The target was the RlpA-like protein double-psi beta-barrel domain-containing protein from Ceratobasidiaceae.

Target sequence: MKGFFAVATAAVAVLSSVGSSSARSSHEKRVKHTGQMTWYHPPQENDGCGYKVPDGAPAVHVSSKYWRNGENCGQWVNLKANGKQSYGIVTGECKTCPSDGIDTAPLLFNDFGPQDDGLYQCEWNFMKKGWAPADIPECD

Starting nanobody, numbered sequentially along the chain: QVQLQESGGGLVQAGGSLRLSCAASGNISDFVFIGWYRQAPGKEREFVAGIFLGFAFYADSVKGRFTISRDNAKNTVYLQMNSLKPEDTAVYYCAAQEYGDSEYYWGQGTQVTVSS

This is the structural model for those sequences.
Amino acid sequence: MKGFFAVATAAVAVLSSVGSSSARSSHEKRVKHTGQMTWYHPPQENDGCGYKVPDGAPAVHVSSKYWRNGENCGQWVNLKANGKQSYGIVTGECKTCPSDGIDTAPLLFNDFGPQDDGLYQCEWNFMKKGWAPADIPECD
Amino acid sequence: QVQLQESGGGLVQAGGSLRLSCAASGNISDFVFIGWYRQAPGKEREFVAGIFLGFAFYADSVKGRFTISRDNAKNTVYLQMNSLKPEDTAVYYCAAQEYGDSEYYWGQGTQVTVSS
């Protein structure tokens, strides 16, 4: 997810504005998780949230610990790994992930490094329900 | 059933621009996904750009050159294609999925040809 609005320009454009009332943090769950980030091919059929995931979408699967019968479907997560940051959207469950592991669609993984690396140590957190990258304040 | 109709294709010189339109018979604000794929002769159909759960995203090969947008009042999605290259030559297809459907709906496609 690169380019002007692909990440809702939330990428690193995020926070130099003086208008970042500490409210930027109010859109983010404060609990951080640390675990392995891996990647997977989205299924050809509907994924765990009940819809097909497009080939290029920044989708993630959460572990069974966080899946909770799809409670987080459509919710965004913040991902930090390999010195980079991006956002993913929950579309399904990773039944084979460790409790704090997270599994990403291939193009999202590419934001962090080559797929051949297989995995990265990742710090991640859920964003507030209803939040999307386009809601991050931007300088025009 | 959702029907999708593409328009706006044509012949353009490299470096030029085109805007594709996809008119939908359904309410596009309710779609899980609506977007664009393309297929060049002898190649597999590939993702170009889409709006998924309200978020726009792009294949790496078109980032920075193509922009997807939508007009909910007109039930239309647009693909603005700038800085076109000969390798962008393909039939461009609109595709969409409503909640609960297991298959995409597809348009009939519109030809884009980029000459050098």
């Amino acid at each position: 997810m690169k380019g002007f609005f692909a990440v809702a320009t939330a990428a690193v454009a995020v926070l130099s504005s003086v208008g970042s009332s500490s409210a930027r943090s109010s859109h983010e769950k404060r609990v951080k998780h640390t675990g392995q980030m891996t990647w997977y091919h989205p299924p050809q059929e509907n994924d765990g949230c009940g819809y097909k995931v497009p080939d290029g979408a920044p989708a993630v699967h959460v572990s069974s610990k966080y899946w909770r019968n799809g409670e987080n479907c459509g919710q965004w997560v913040n991902l930090k790994a390999n010195g980079k940051q991006s956002y993913g959207i929950v579309t399904g469950e990773c039944k084979t992930c460790p409790s704090d592991g997270i599994d990403t669609a291939p193009l999202l993984f590419n934001d962090f490094g080559p797929q051949d690396d297989g995995l990265y140590q990742c710090e991640w957190n859920f964003m507030k329900k209803g939040w999307a990258p386009a809601d991050i304040p931007e300088c025009d | 059933q959702v029907q999708l109709q593409e328009s706006g294709g044509g012949l353009v010189q490299a470096g030029g621009s085109l805007r594709l339109s996809c008119a939908a018979s359904g309410n596009i604000s309710d779609f899980v996904f609506i977007g664009w794929y393309r297929q060049a002769p002898g190649k597999e159909r590939e993702f170009v750009a889409g709006i998924f759960l309200g978020f726009a995203f792009y294949a790496d090969s078109v980032k920075g050159r193509f922009t997807i947008s939508r007009d909910n009042a007109k039930n239309t999605v647009y693909l603005q294609m700038n800085s076109l290259k000969p390798e962008d030559t393909a039939v461009y297809y609109c595709a969409a999925q409503e909640y609960g459907d297991s298959e995409y709906y597809w348009g009939q496609g519109t030809q884009v040809t980029v000459s050098s």

All structures and outcomes described here are computed predictions, and none has been checked by experiment.

The first round made two changes in the binder's CDR2, A56M and F57Y. A56 had no steady contact, while F57 lay against the target's P54, G56, A57 and P58. The model judged the variant about as likely to bind as before, so the starting design remained the parent sequence. The pose shifted, with Y57 hydrogen-bonding to the backbone of target D55 and M56 grazing target E138. Losses elsewhere, including the hydrogen bond from binder D101 to target N46, may have offset the gains.

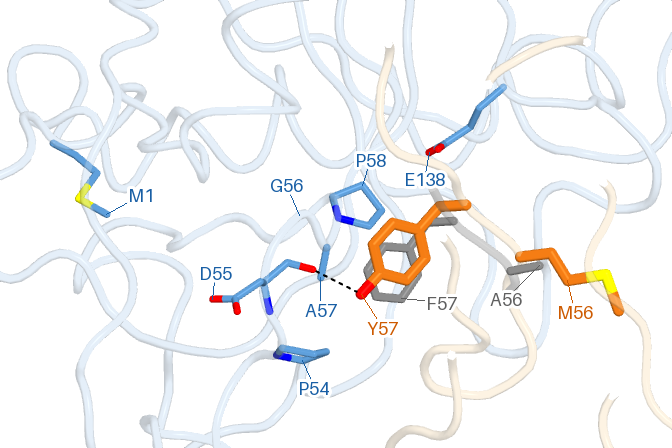
F57Y and A56M near target P54 to P58 and E138, with old side chains in gray, new ones in orange and target residues in blue. In every panel, a dashed line is a polar contact in that particular model; only those that persist from model to model count as bonds in the text.

Round two tried F33V in CDR1, where the phenylalanine rested on the target's P54. Binding became less likely, by the model, which could not place the variant reliably. Aromatic rings stack well against proline, and valine probably could not supply the same broad, flat surface.

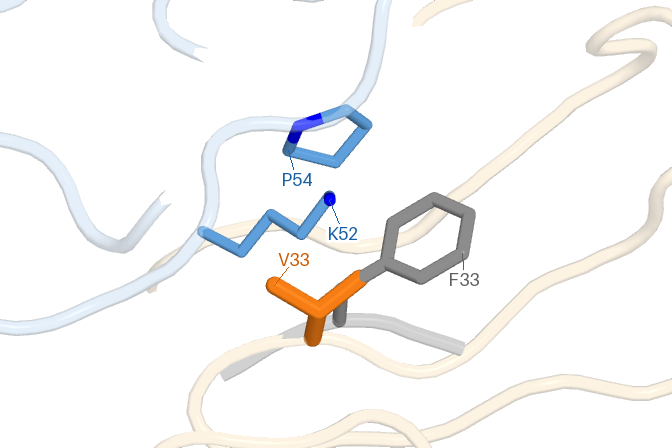
F33V beside target K52 and P54.

Next came F52N in CDR2. The original ring sat among the target's Y51, V53, P54, A57, I89 and T91. This variant was predicted to be far less likely to bind. No dependable complex emerged, plausibly because a polar amide is costly to bury against so nonpolar a patch.

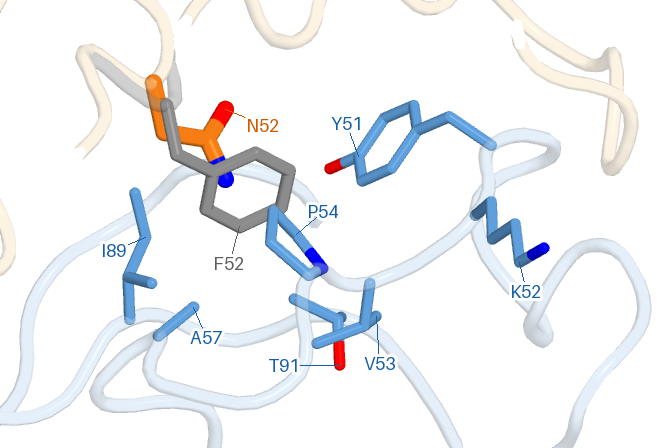
F52N, laid onto the parent's pose, among target Y51, V53, P54, A57, I89 and T91.

Round four replaced the same ring, lying between target Y51 and I89, through F52Y. The modelled chance of binding fell steeply, and the binder's position was again uncertain. Tyrosine adds only a hydroxyl, which suggests that the site offered that group too little room or no hydrogen-bonding partner.

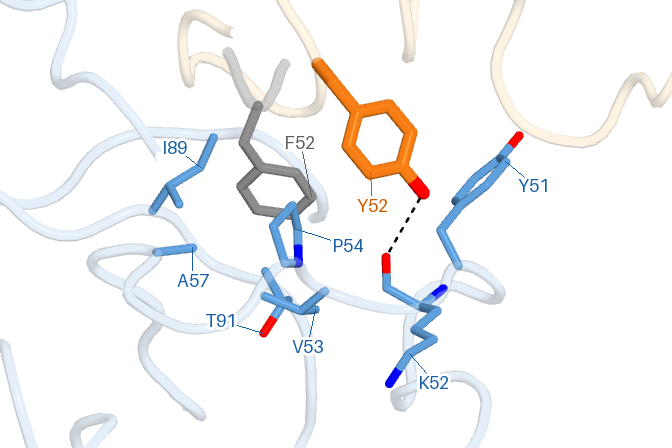
F52Y with target Y51 to P54, A57, I89 and T91.

Round five paired A56G in CDR2 with Y99M in CDR3. A56 lacked a steady partner, and Y99 leaned on the target's Y51. By the model, the pair was more likely to bind, and it became the parent sequence. M99 kept the contact with target Y51, and G56 brushed target I136. Binder I51 and R70 now also met target I136, and binder S69 met target P137. Glycine may have let that side of the nanobody settle closer, or the flexible methionine may have fitted the tyrosine better; their contributions could not be separated.

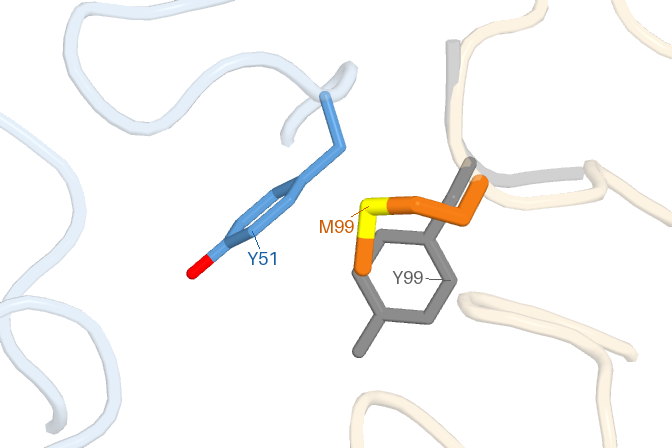
Y99M next to target Y51.

The sixth round combined V32I in CDR1 with Y104K in CDR3. V32 touched the target's Y51, and Y104 lay along the target's K52. The result was much less likely to bind in the model. I32 still reached target Y51, but K104 put a positive charge close to target K52, and binder R70 lost a backbone hydrogen bond with target P137. Repulsion between the lysines was a reasonable suspect, though the bulkier I32 may have contributed.

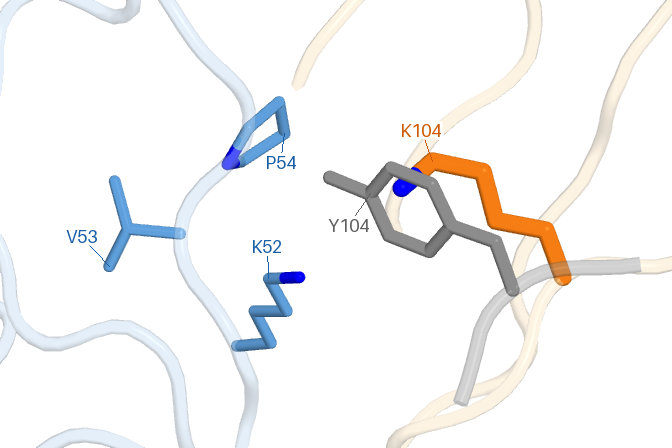
Y104K near target K52, V53 and P54.

In round seven, F52Y was joined by G54M, both in CDR2. F52 occupied the nonpolar patch around target Y51 and I89, while G54 only skimmed target I136. The model rated binding far less likely and found no convincing arrangement for the complex. Since F52Y had done similar harm alone, the round showed only that methionine at binder position 54 did not rescue it.

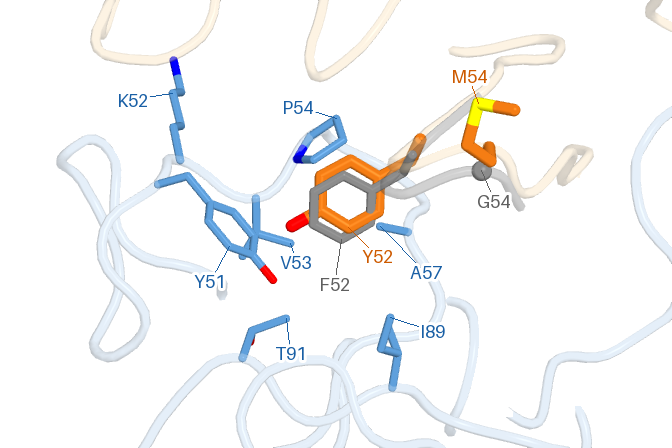
F52Y and G54M, shown with target Y51, P54, A57, I89 and T91.

Round eight introduced F33G and D101E. F33 covered the target's P54, and D101 in CDR3 hydrogen-bonded through its backbone to the target's N46. Predicted binding became much less likely, with no trustworthy placement. Removing the ring entirely fitted the earlier loss with valine, although an effect of the longer glutamate could not be excluded.

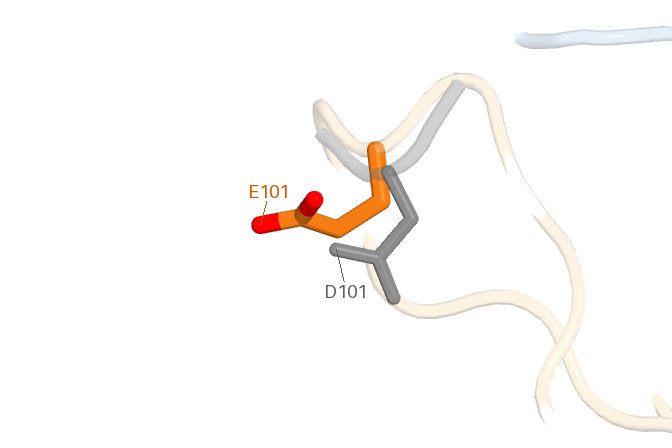
D101E, with no target residue close enough to be drawn.

The ninth round changed two CDR2 residues, through L53I and F55M. L53 contacted the target's Y51 and I89, and F55 contacted its P58, W76 and P133. This design was far less likely to bind, according to the model. I53 retained both partners, and M55 kept target W76 and P133 while losing P58. So small a difference in contacts did not readily explain so large a drop.

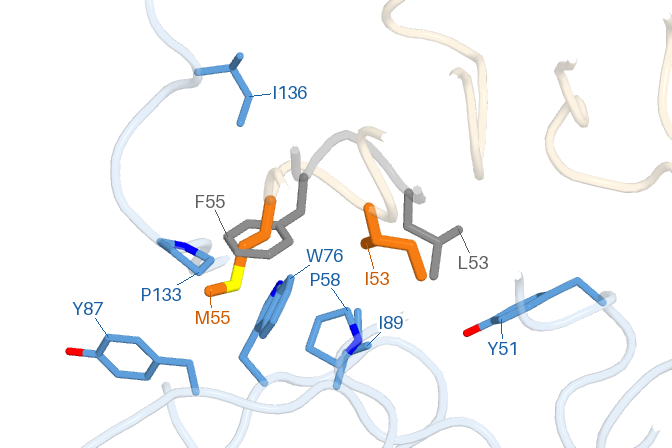
F55M and L53I near target Y51, P58, W76, I89 and P133.

Round ten tested F52P, again exchanging the ring that reached from target Y51 to T91. The predicted likelihood of binding dropped sharply, and the model could not settle on a complex. Proline is nonpolar, but it is short and constrains the backbone, so it may have distorted CDR2 as well as leaving a gap.

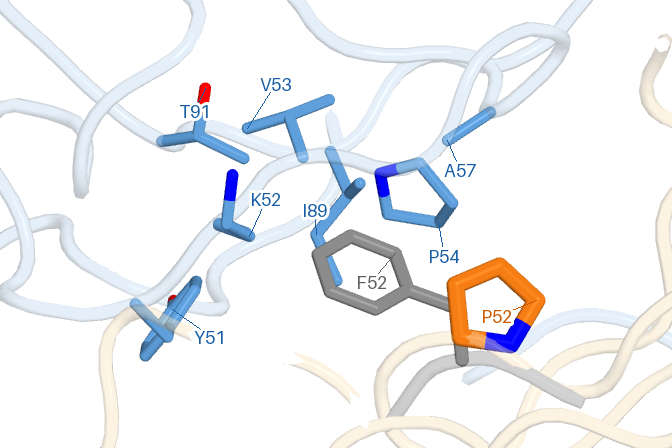
F52P, superimposed on the parent's pose, with target Y51 to P54, A57, I89 and T91.

Round eleven brought together F52V and S102D. F52 lay in its nonpolar patch, and S102 in CDR3 lightly touched the target's N46 and K52. The variant came out much less likely to bind in the prediction, and its position could not be established. Valine, short and branched next to the backbone, may have lacked the necessary reach, but the pairing left the aspartate's own effect unknown.

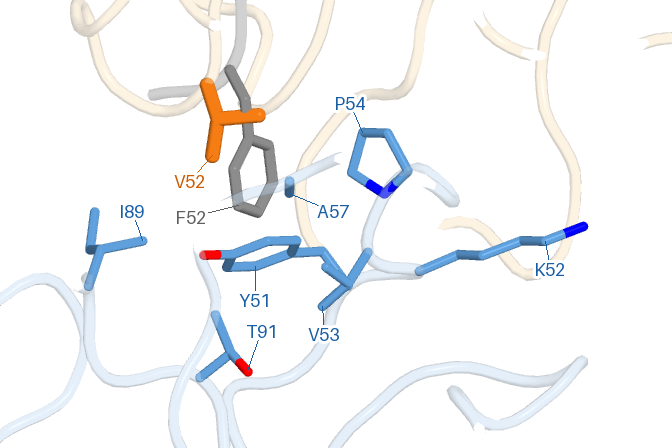
F52V amid target Y51, V53, P54, A57, I89 and T91.

The twelfth round made F55T and D101S. F55 spanned the target's P58, W76 and P133, and the backbone of D101 bonded to target N46. The model considered this pair less likely to bind. T55 reached only target W76, S101 merely grazed target N46, and binder Q97 also lost its hydrogen bond to that asparagine. Either the reduced nonpolar contact or the loosened CDR3 could have been responsible.

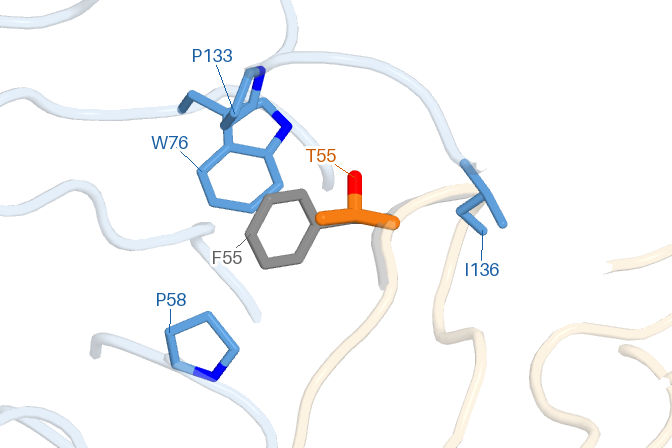
F55T beside target P58, W76, P133 and I136.

Round thirteen tried V32L alone, at the CDR1 valine touching target Y51. It made binding less likely, by the model. L32 still met the tyrosine, but binder M99 no longer did, and binder Q97 and D101 both lost their hydrogen bonds to target N46. The larger side chain appeared to crowd CDR3 out of place.

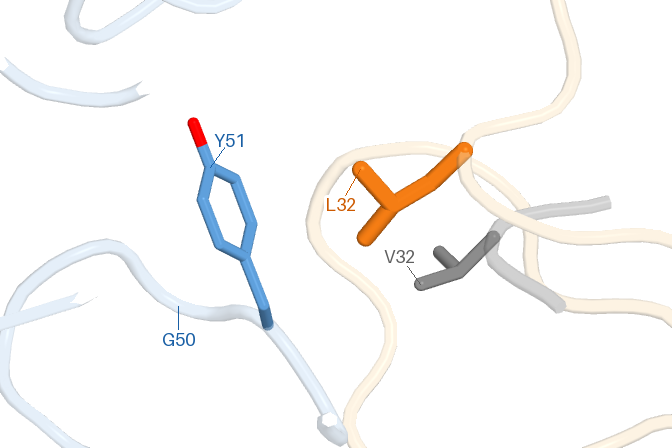
V32L next to target G50 and Y51.

Round fourteen made F33I, replacing the ring on target P54. Binding was predicted to be far less likely. I33 touched target K52 as well as P54, but CDR2 rearranged: binder F52 lost target I89, and binder F55 traded target P58 and P133 for A132. As with valine, a branched aliphatic side chain seemed a poor substitute for the flat ring, despite its added contact.

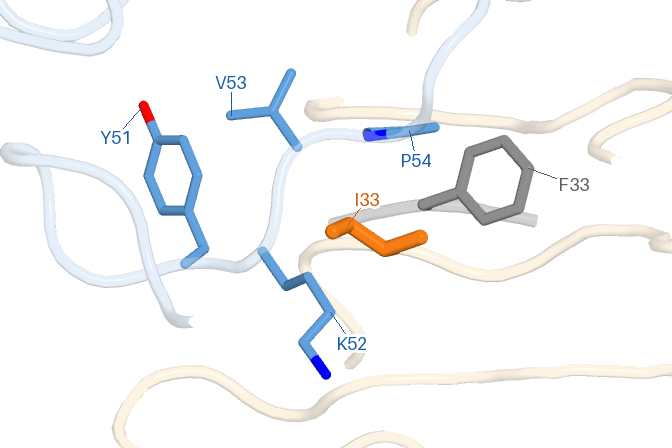
F33I with target Y51, K52, V53 and P54.

In round fifteen, L53I was combined with D101S. L53 lay against the target's Y51 and I89, and D101 made its backbone hydrogen bond to target N46. The modelled likelihood of binding declined. I53 kept only target Y51, S101 made just a glancing contact with target N46, and binder S69 and R70 lost hold of target P137. Both variants containing S101 had lacked its backbone bond, hinting that aspartate helped shape the loop, but neither change was ever tested alone.

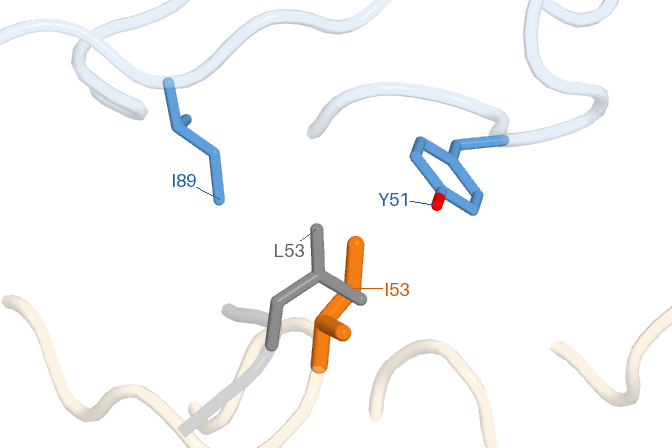
L53I near target Y51 and I89.

Round sixteen altered adjacent CDR2 residues with I51V and F52L. I51 touched the target's I136, and F52 contacted its Y51, V53, P54, A57, I89 and T91. The model found this variant more likely to bind, and it took over as the parent sequence. V51 kept target I136, while L52 retained only target Y51. Elsewhere, binder F47 gained target P54, binder Q97 gained target Y51, and binder R70 formed a salt bridge with target D135. Leucine, nonpolar and longer than valine but less bulky than phenylalanine, may have allowed the surrounding surface to fit better. The accompanying I51V could equally have mattered.

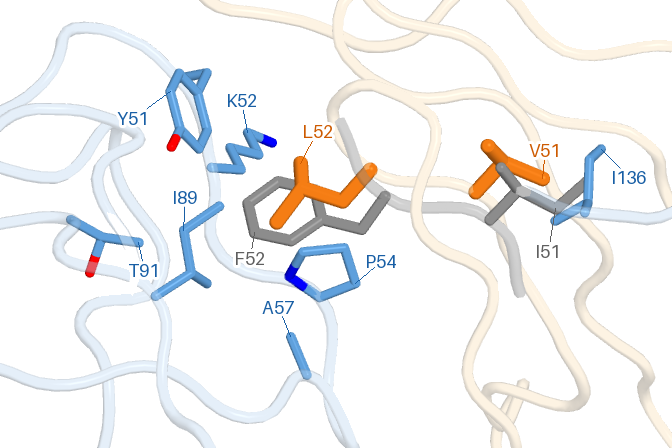
F52L and I51V with target Y51, P54, A57, I89, T91 and I136.

The seventeenth round made S102D alone, at the serine that brushed target N46 and K52. Binding became more likely still, by the model, and the change was carried into the parent sequence. The backbone of D102 now hydrogen-bonded to target K52, and its negative charge probably suited the nearby lysine, although no salt bridge was seen. CDR2 adjusted too: F55 exchanged target P58 and P133 for A132, F57 gained target W76, and V51 lost target I136. In hindsight, F52V was the likelier cause of the loss in round eleven, though the parent had differed.

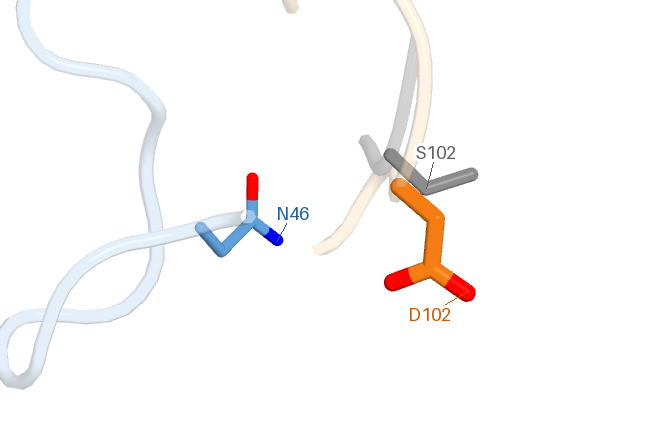
S102D beside target N46.

Round eighteen tried L53F with G56A. In the parent sequence, L53 touched target Y51 and G56 skimmed target I136. The pair was much less likely to bind, the model predicted, and was not kept. F53 reached target Y51 and I89, and A56 pressed against target I136. However, the pose shifted, separating binder F55 from target A132 and binder F57 from target W76. The extra bulk may have pushed CDR2 into a poorer fit, though neither change could be singled out.

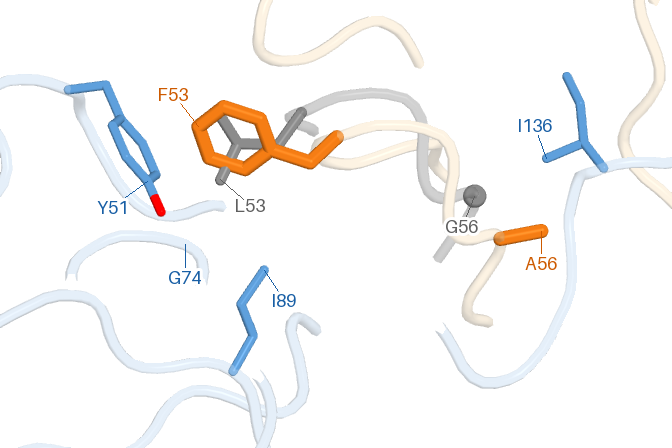
L53F and G56A near target Y51, G74, I89 and I136.

The best design overall was that of round seventeen, carrying I51V, F52L, A56G, Y99M and S102D. By the model, it was far more likely to bind than the starting nanobody, and its interface was predicted with confidence.

Final sequence: QVQLQESGGGLVQAGGSLRLSCAASGNISDFVFIGWYRQAPGKEREFVAGVLLGFGFYADSVKGRFTISRDNAKNTVYLQMNSLKPEDTAVYYCAAQEMGDDEYYWGQGTQVTVSS

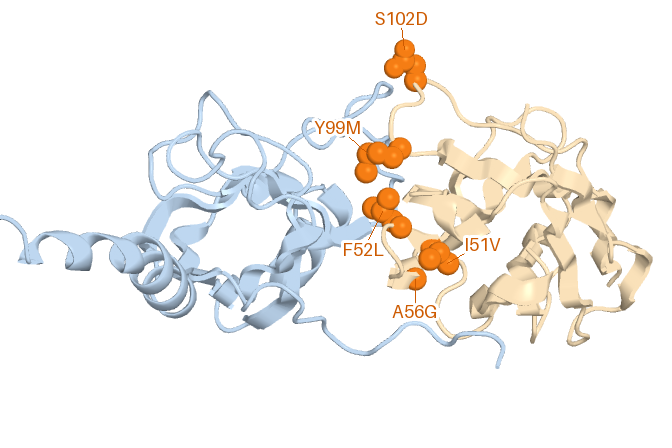
The final complex, with the target in pale blue, the binder in pale orange and side chains that differ from the start as orange spheres.

The predictions favored a closely fitted nonpolar surface around the target's Y51, supplied by binder V32, L52, L53 and M99, with G56 keeping CDR2 compact. They favored aromatic rings beside it: binder F33 on target P54, and binder F55 and F57 across the region around target W76. At the polar edge, they favored binder Q97, D101 and D102 hydrogen-bonding to target N46 and K52, with binder Y104 lying along that lysine.

On the binder, the substitutions to avoid were polar residues or proline at position 52, loss of the ring at 33 and extra bulk at 32. Valine at 52, lysine at 104, serine at 101 and replacements at 53 or 55 also looked unfavorable, though only in paired changes. Throughout, the model appeared to reward the fit of the whole surface more than added contacts at any one residue.